# Nanobody mutations against Chryseobacterium D-lactate dehydrogenase

Target sequence: MKVIIYNINQEDKKLLALANRKKHKITIITSPLDETTVYFADSKDVVILTDHISPEIIELLSSLNIKYLLFDSDELSPAETSLIKNKGFTFIQIKNSDQKPKAFQIIDILDEWEKSDKDHSERK

Starting nanobody: QVQLVESGGGLVQVGGSLRLSCVVSGSVSKLLLMGWYRQAPGKRREMVADIYISGTTKYAGSVKGRFTISRDNAKKTSYLQMNNVKPEDTGVYYCRLLSRGQYWGQGTQVTVSS

The two are predicted to dock like this:
């Protein structure tokens, strides 16, 4: 899948590269997701976020035909969650786990979403 | 290479109407957001209206119900219809484009005379 991630630190970048093993096409933006950087998500399947998302950014992402949002944060409010659902995104919020590092959790989610897309496309 | 050209500014009487246009030229991809900002002398530049590529609009509270933003995607143009103008609407109006970057026009003066 084509994936973009915003505001990732160097340690997480290294772990994600190891977990991905060049499977998904991951683009890294060192800046936060905002109005000046949102265009880089154009033509991507998945956006990975580490922080809050504003209603304005949700609107812009929906106009870029982004299907999947992945949040590496516990900071989503019920209002943010409701808005994301109403715009038709499929999303998952990752939590810290002693059993599996976040980088590997991300790859498992990407793999599952890619499988779901192939099954959906083949039925059409 | 991307240029934004505003037009339609000028002198207008209180309670009158004015229509601003902004034409985008040059090599652009998606016009994600087209907007209008304004700056009065000695004040900060403030948002007036935004229109998203989806057609969703957003207005500053001070202009809601009086101003209408629209866009013509085929002409790469946004419009700001200013009705029932007030002295506080006086300022330089800037066109804004959000695409592969953020772009601004040179500004057009609107002066509301009493």
């Amino acid at each position: 899948m084509k994936v973009i991630i915003y505001n990732i630190n160097q340690e997480d970048k290294k772990l994600l590269a190891l977990a991905n093993r060049k499977k998904h096409k991951i683009t890294i933006i060192t800046s936060p997701l905002d109005e000046t950087t949102v265009y880089f998500a154009d033509s991507k399947d998945v956006v990975i976020l580490t922080d809050h998302i504003s209603p304005e950014i949700i609107e812009l992402l929906s106009s870029l035909n982004i299907k999947y949002l992945l949040f590496d944060s516990d900071e989503l409010s019920p209002a943010e969650t409701s808005l994301i659902k109403n715009k038709g995104f499929t999303f998952i919020q990752i939590k810290n786990s002693d059993q599996k590092p976040k980088a590997f959790q991300i790859i498992d989610i990407l793999d599952e979403w890619e499988k779901s897309d192939k099954d959906h496309s083949e039925r059409k | 290479q991307v240029q934004l050209v505003e037009s339609g500014g000028g002198l207008v009487q209180v309670g009158g109407s004015l229509r601003l246009s902004c034409v985008v030229s040059g090599s652009v991809s998606k016009l994600l957001l087209m907007g209008w900002y304004r700056q009065a002398p000695g004040k900060r530049r403030e948002m007036v209206a935004d229109i998203y590529i989806s057609g969703t609009t957003k207005y500053a509270g001070s202009v809601k119900g009086r101003f209408t933003i629209s866009r013509d995607n085929a002409k790469k143009t946004s419009y700001l219809q200013m009705n029932n103008v007030k002295p506080e609407d006086t300022g330089v109006y800037y066109c804004r484009l959000l695409s592969r970057g953020q772009y601004w026009g040179q500004g057009t003066q609107v002066t509301v005379s009493s």

The site on this D-lactate dehydrogenase, possibly one domain of the enzyme, was largely acidic. It included target Tyr39, Pro55, Glu56, Glu59, Leu60 and Ser63 in helices, and Glu35, Thr36, Asp42 and Leu64 in loops. The nanobody's CDR1 faced Tyr39, Asp42 and Leu64; CDR2 faced Glu56, Glu59 and Leu60; and CDR3 faced Glu35, Tyr39 and Leu60.

All structures and binding outcomes here were computed, and none was checked by experiment. Numbering runs sequentially along each chain, without an antibody scheme. Each variant was made from, and compared with, the best design up to that point, called the working design.

## Leu98Arg

Leu98Arg, in CDR3, was predicted to diminish binding sharply. The leucine had rested against target Glu35 and Leu60, whereas the variant could not be placed reliably. Despite the nearby acid, this spot probably suited a compact nonpolar group better than a long, charged one.

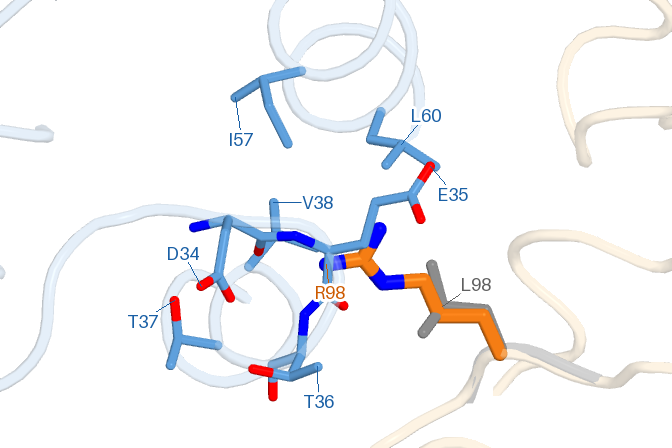
Leu98Arg overlaid on the earlier design's pose near target Glu35 and Leu60, with the old side chain gray, the new one orange and target residues blue. Only one of the repeated predictions is pictured each time, with dashes for its possible hydrogen bonds; the description keeps to bonds found in a majority of the models.

## Ser29Phe

Ser29Phe, in CDR1, was predicted to boost binding and entered the working design. The serine's hydrogen bond to target Tyr39 gave way to a ring lying against Asp42 and Leu64, while binder Leu32 lost touch with Tyr39. The added nonpolar surface apparently outweighed those losses.

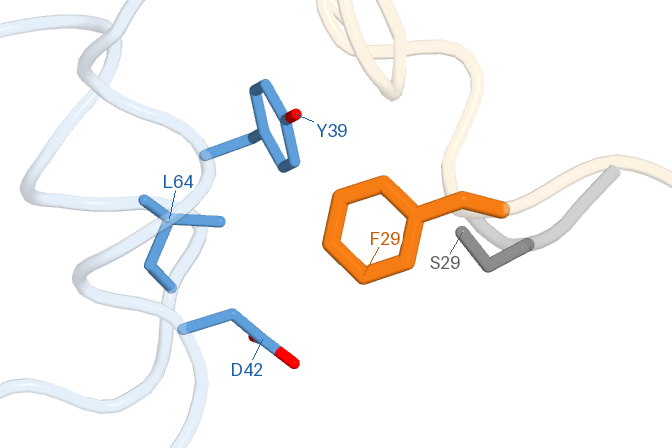
Ser29Phe with target Tyr39, Asp42 and Leu64.

## Leu32Ile

With Leu32Ile in CDR1, the nanobody was expected to be a much weaker binder. The leucine had touched target Leu64, but no dependable binding arrangement emerged for the variant. Branching closer to the backbone may have disturbed the fit or the loop's shape.

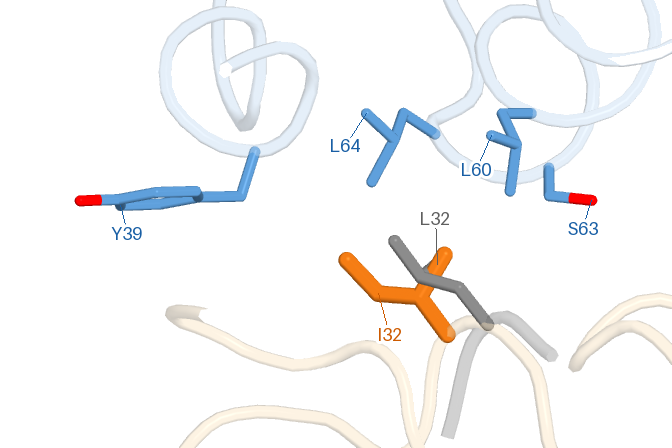
Leu32Ile with target Tyr39, Leu60, Ser63 and Leu64.

## Thr56Trp

Thr56Trp, in CDR2, gave what was expected to be a stronger binder, and it was kept alongside Phe29. The threonine had hydrogen-bonded to target Glu59; the tryptophan instead spread across Pro55, Glu56 and Glu59. Covering the proline and the glutamates' carbon stems plausibly repaid the lost bond, even though binder Leu32 slipped off target Leu64.

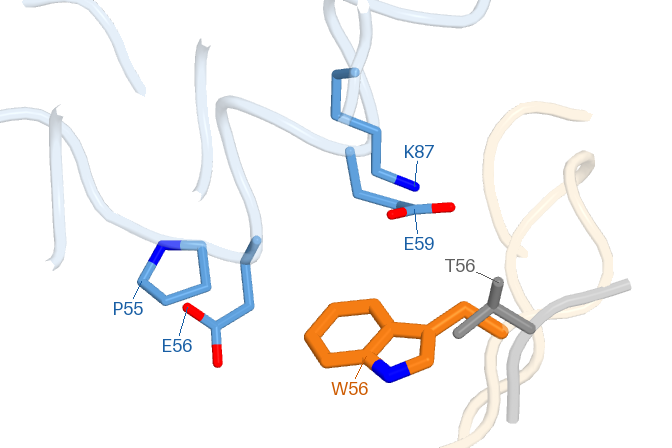
Thr56Trp with target Pro55, Glu56 and Glu59.

## Leu98Tyr

Leu98Tyr was predicted to diminish binding. The tyrosine stayed against target Glu35 but met Thr36 in place of Leu60. A long, rigid ring seemed to fit this part of the interface less well than a compact aliphatic chain.

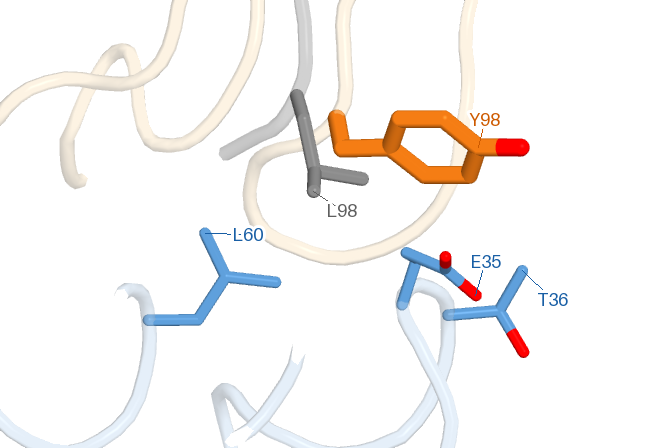
Leu98Tyr with target Glu35, Thr36 and Leu60.

## Tyr52Phe

Predicted binding was essentially unchanged by Tyr52Phe in CDR2, and the working design retained tyrosine. Both rings lay against target Glu56, Glu59 and Leu60, suggesting that the hydroxyl contributed little.

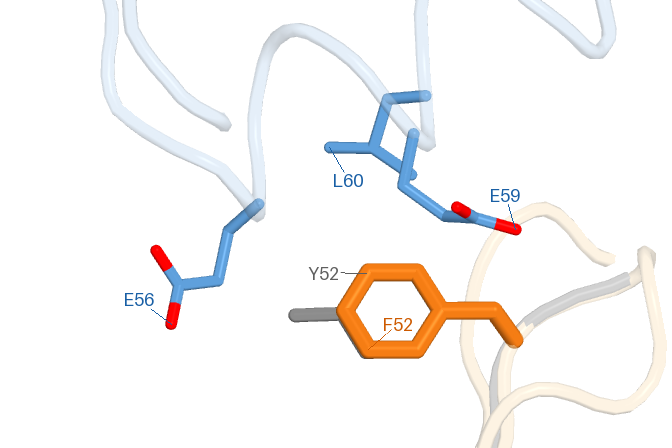
Tyr52Phe with target Glu56, Glu59 and Leu60.

## Leu33Phe

The CDR1 variant Leu33Phe was expected to be a weaker binder. The leucine had only grazed target Glu35, and the phenylalanine found no consistent partner on the target. So small a change in contact did not explain the decline.

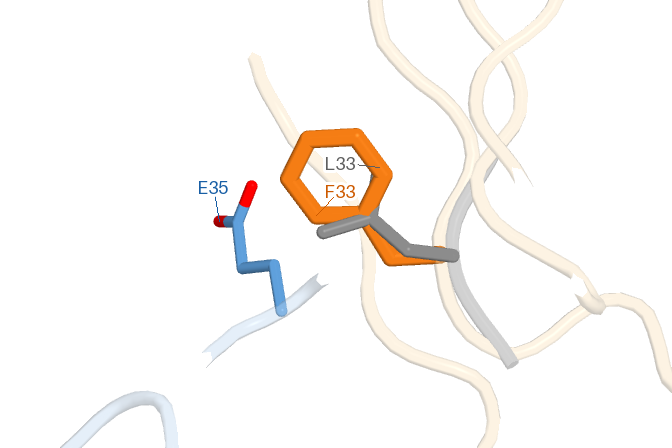
Leu33Phe with target Glu35.

## Arg96Leu

A large drop in binding was predicted for Arg96Leu, in CDR3. The arginine had formed a salt bridge with target Glu35, while the shorter, neutral leucine made no lasting contact. That charge pair was probably an anchor of the interface.

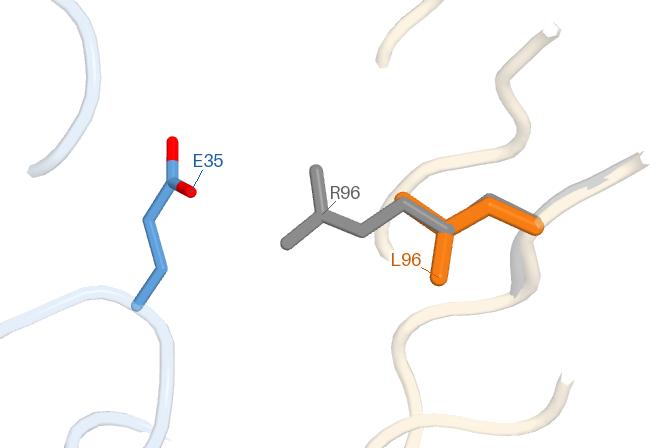
Arg96Leu with target Glu35.

## Trp56Arg

Trp56Arg was predicted to diminish binding. The arginine formed a salt bridge with target Glu59, but gave up the tryptophan's contact with Pro55 and Glu56 and brought its positive charge near target Lys87. Lost coverage and repulsion could both have offset the new bridge.

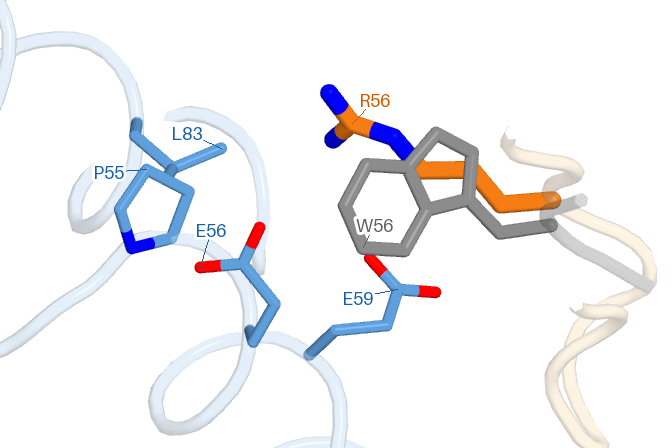
Trp56Arg with target Pro55, Glu56 and Glu59.

## Leu98Ile

Leu98Ile was predicted to boost binding and joined Phe29 and Trp56 in the working design. The isoleucine remained against target Glu35 but no longer reached Leu60, while binder Phe29 gained contact with target Tyr39. The local contacts did not account for the gain; a small shift in how the nanobody sat may have helped CDR1.

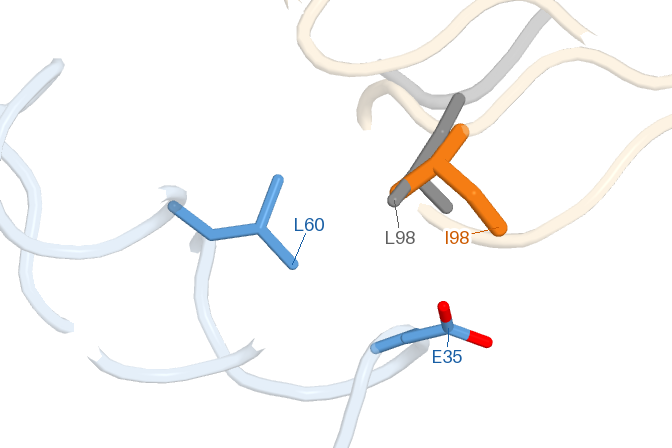
Leu98Ile with target Glu35 and Leu60.

## Tyr52Gly

Tyr52Gly was expected to make a far weaker binder. Removing the ring ended this position's contact with target Glu56, Glu59 and Leu60, and binder Trp56 came away from Pro55. Binder Leu33 settled against target Glu35, evidently a poor exchange. The ring may have supported the neighboring tryptophan as well as covering the target.

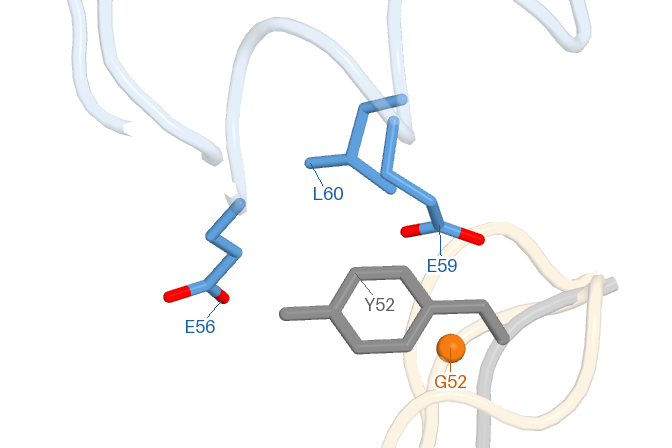
Tyr52Gly with target Glu56, Glu59 and Leu60.

## Trp56Tyr

Binding was predicted to diminish with Trp56Tyr. The tyrosine kept target Glu59 but missed Pro55 and Glu56. As with threonine and arginine, contact centered on Glu59 appeared to be worth less than the broad reach of tryptophan's fused rings.

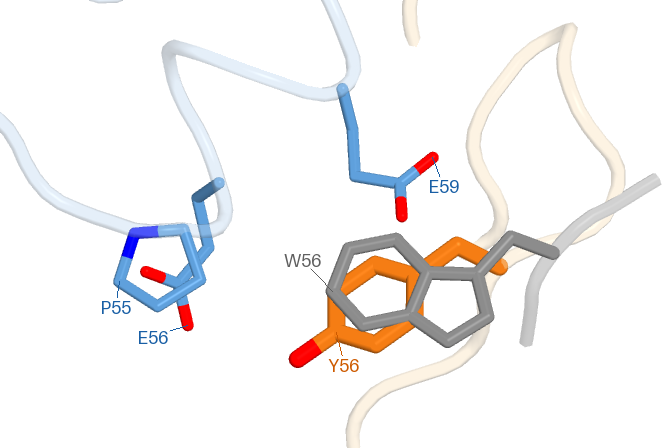
Trp56Tyr with target Pro55, Glu56 and Glu59.

## Arg100Phe

Arg100Phe, in CDR3, was predicted to diminish binding greatly. Like the arginine, the phenylalanine leaned on target Tyr39, but binder Phe29 lost its own contact there. Binder Gln102 reached target Thr36, and binder Asp50 came close to the like-charged Glu35. These shifts suggested that the nonpolar ring had unsettled the wider interface.

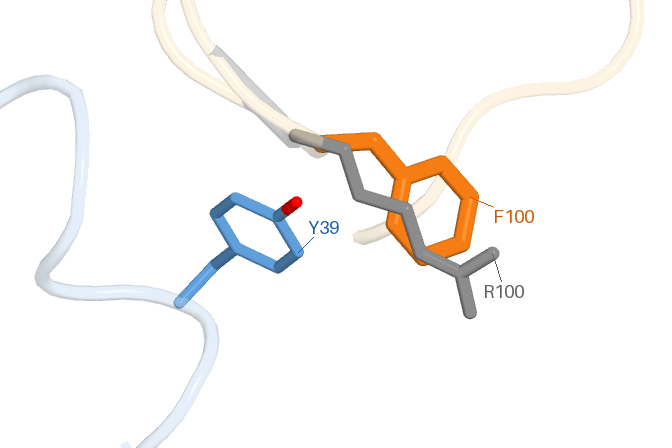
Arg100Phe with target Tyr39.

## Arg100His

Arg100His was expected to bind about as well as the working design, which kept arginine. The histidine preserved the contact with target Tyr39, with no changes noted elsewhere. Since histidine is usually neutral, polarity may have mattered more here than a full positive charge.

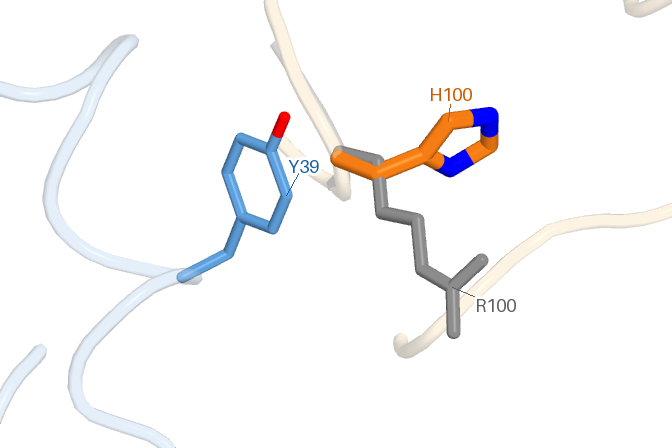
Arg100His with target Tyr39.

## Lys30Tyr

The CDR1 mutation Lys30Tyr yielded what was expected to be a much weaker binder. The lysine had made a salt bridge with target Asp42 and a hydrogen bond to the Ser63 backbone. The tyrosine made neither and lay against target Leu64, which binder Phe29 no longer touched. It seemed to trade good polar interactions for a surface that was already covered.

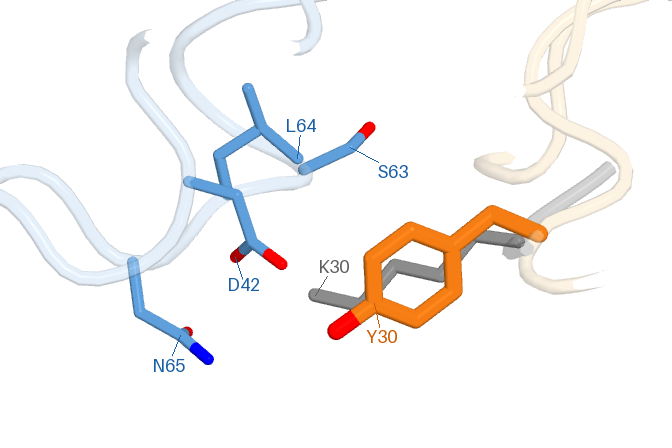
Lys30Tyr with target Asp42, Ser63 and Leu64.

## Phe29Leu

Phe29Leu was predicted to diminish binding. The phenylalanine had by then spanned target Tyr39, Asp42 and Leu64, whereas the leucine merely brushed Tyr39. A smaller nonpolar group was apparently unable to fill that space.

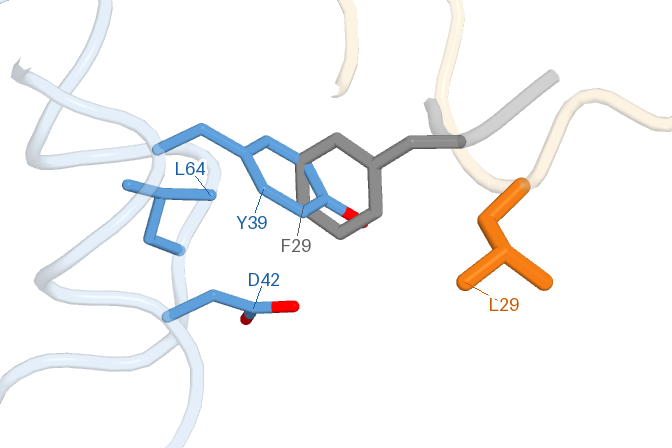
Phe29Leu with target Tyr39, Asp42 and Leu64.

## Tyr52His

A steep loss of binding was predicted for Tyr52His. The histidine retained target Glu56 and Leu60 but lost Glu59. Elsewhere, binder Phe29, Trp56 and Ile98 parted from target Tyr39, Pro55 and Glu35 respectively, and binder Asp50 approached Glu35. Read with the phenylalanine and glycine variants, this implied that a larger, less polar ring helped seat all the binding loops.

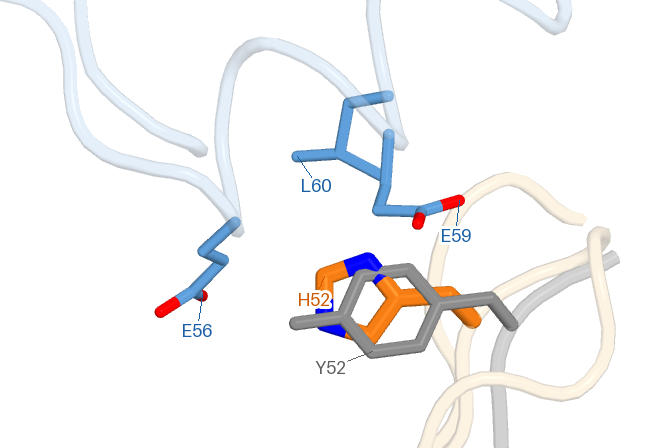
Tyr52His with target Glu56, Glu59 and Leu60.

## Phe29Met

Phe29Met was expected to be a weaker binder. The methionine only skimmed target Tyr39 and left Asp42 and Leu64, although binder Gln102 picked up target Thr36. Together with the serine and leucine results, this pointed to a preference for a broad, flat ring.

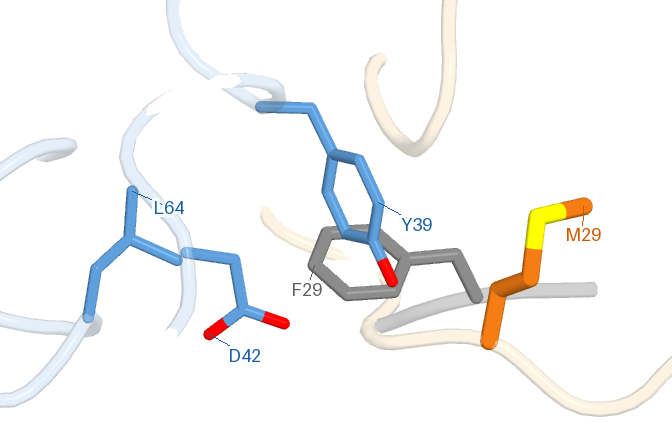
Phe29Met with target Tyr39, Asp42 and Leu64.

## Gly101Leu

Gly101Leu, in CDR3, was predicted to diminish binding severely. The glycine had been in slight contact with target Thr36 and Tyr39, and the leucine held no stable contact. Those marginal contacts did not explain so large an effect; the loop may have needed glycine's small size or backbone freedom.

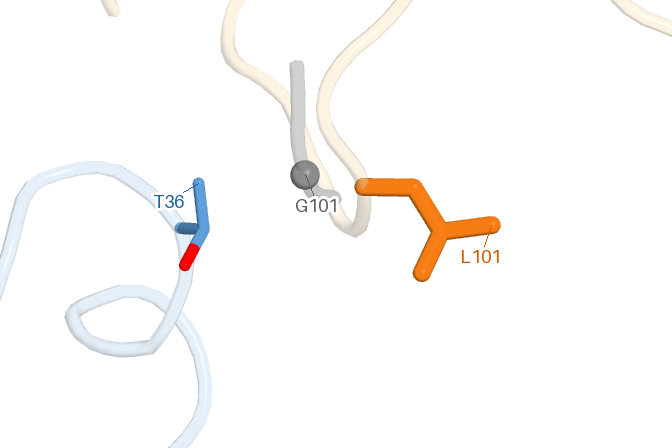
Gly101Leu with target Thr36.

## Ser29Phe + Thr56Trp + Leu98Ile

The best design overall carried Ser29Phe + Thr56Trp + Leu98Ile. It was expected to be a much stronger binder than the starting nanobody, although its interface was modelled with only moderate confidence.

Final sequence: QVQLVESGGGLVQVGGSLRLSCVVSGSVFKLLLMGWYRQAPGKRREMVADIYISGWTKYAGSVKGRFTISRDNAKKTSYLQMNNVKPEDTGVYYCRLISRGQYWGQGTQVTVSS

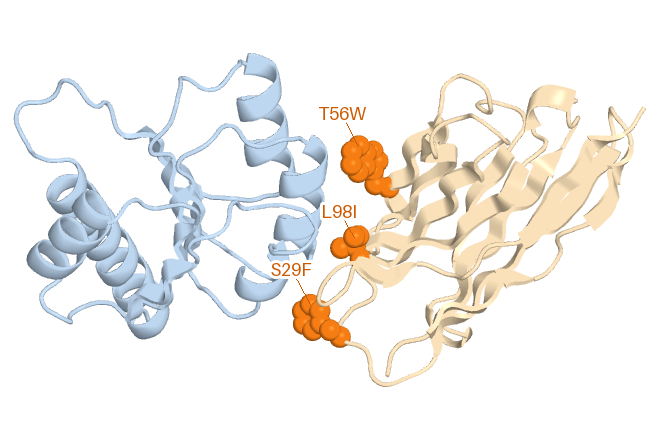
The whole final complex, with the target pale blue, the binder pale orange and the side chains of Ser29Phe + Thr56Trp + Leu98Ile as orange spheres.

## What the target wanted from a binder

The predictions favored broad aromatic coverage, acidic though the site was. That meant binder Phe29 across target Tyr39, Asp42 and Leu64; tyrosine or phenylalanine at binder position 52 against target Glu56, Glu59 and Leu60; and binder Trp56 reaching target Pro55 as well as Glu56 and Glu59.

They also favored keeping the salt bridges from binder Lys30 to target Asp42 and from binder Arg96 to target Glu35. Binder Lys58 paired with target Glu56, and binder Ser54 hydrogen-bonded to target Glu59, but neither was varied.

Elsewhere on the binder, the preferences were isoleucine at 98, arginine or histidine at 100, and leucine at 32, where it touched target Leu64 again in the final model. The same leucine-to-isoleucine swap helped at 98 and hurt at 32, so shape seemed to matter as much as chemical class.

The predictions argued against shrinking the rings at binder positions 29, 52 and 56, adding arginine at 56 or 98 merely because acids lay nearby, placing new aromatic rings at 30, 33 or 98 or phenylalanine at 100, and putting bulk in place of Gly101.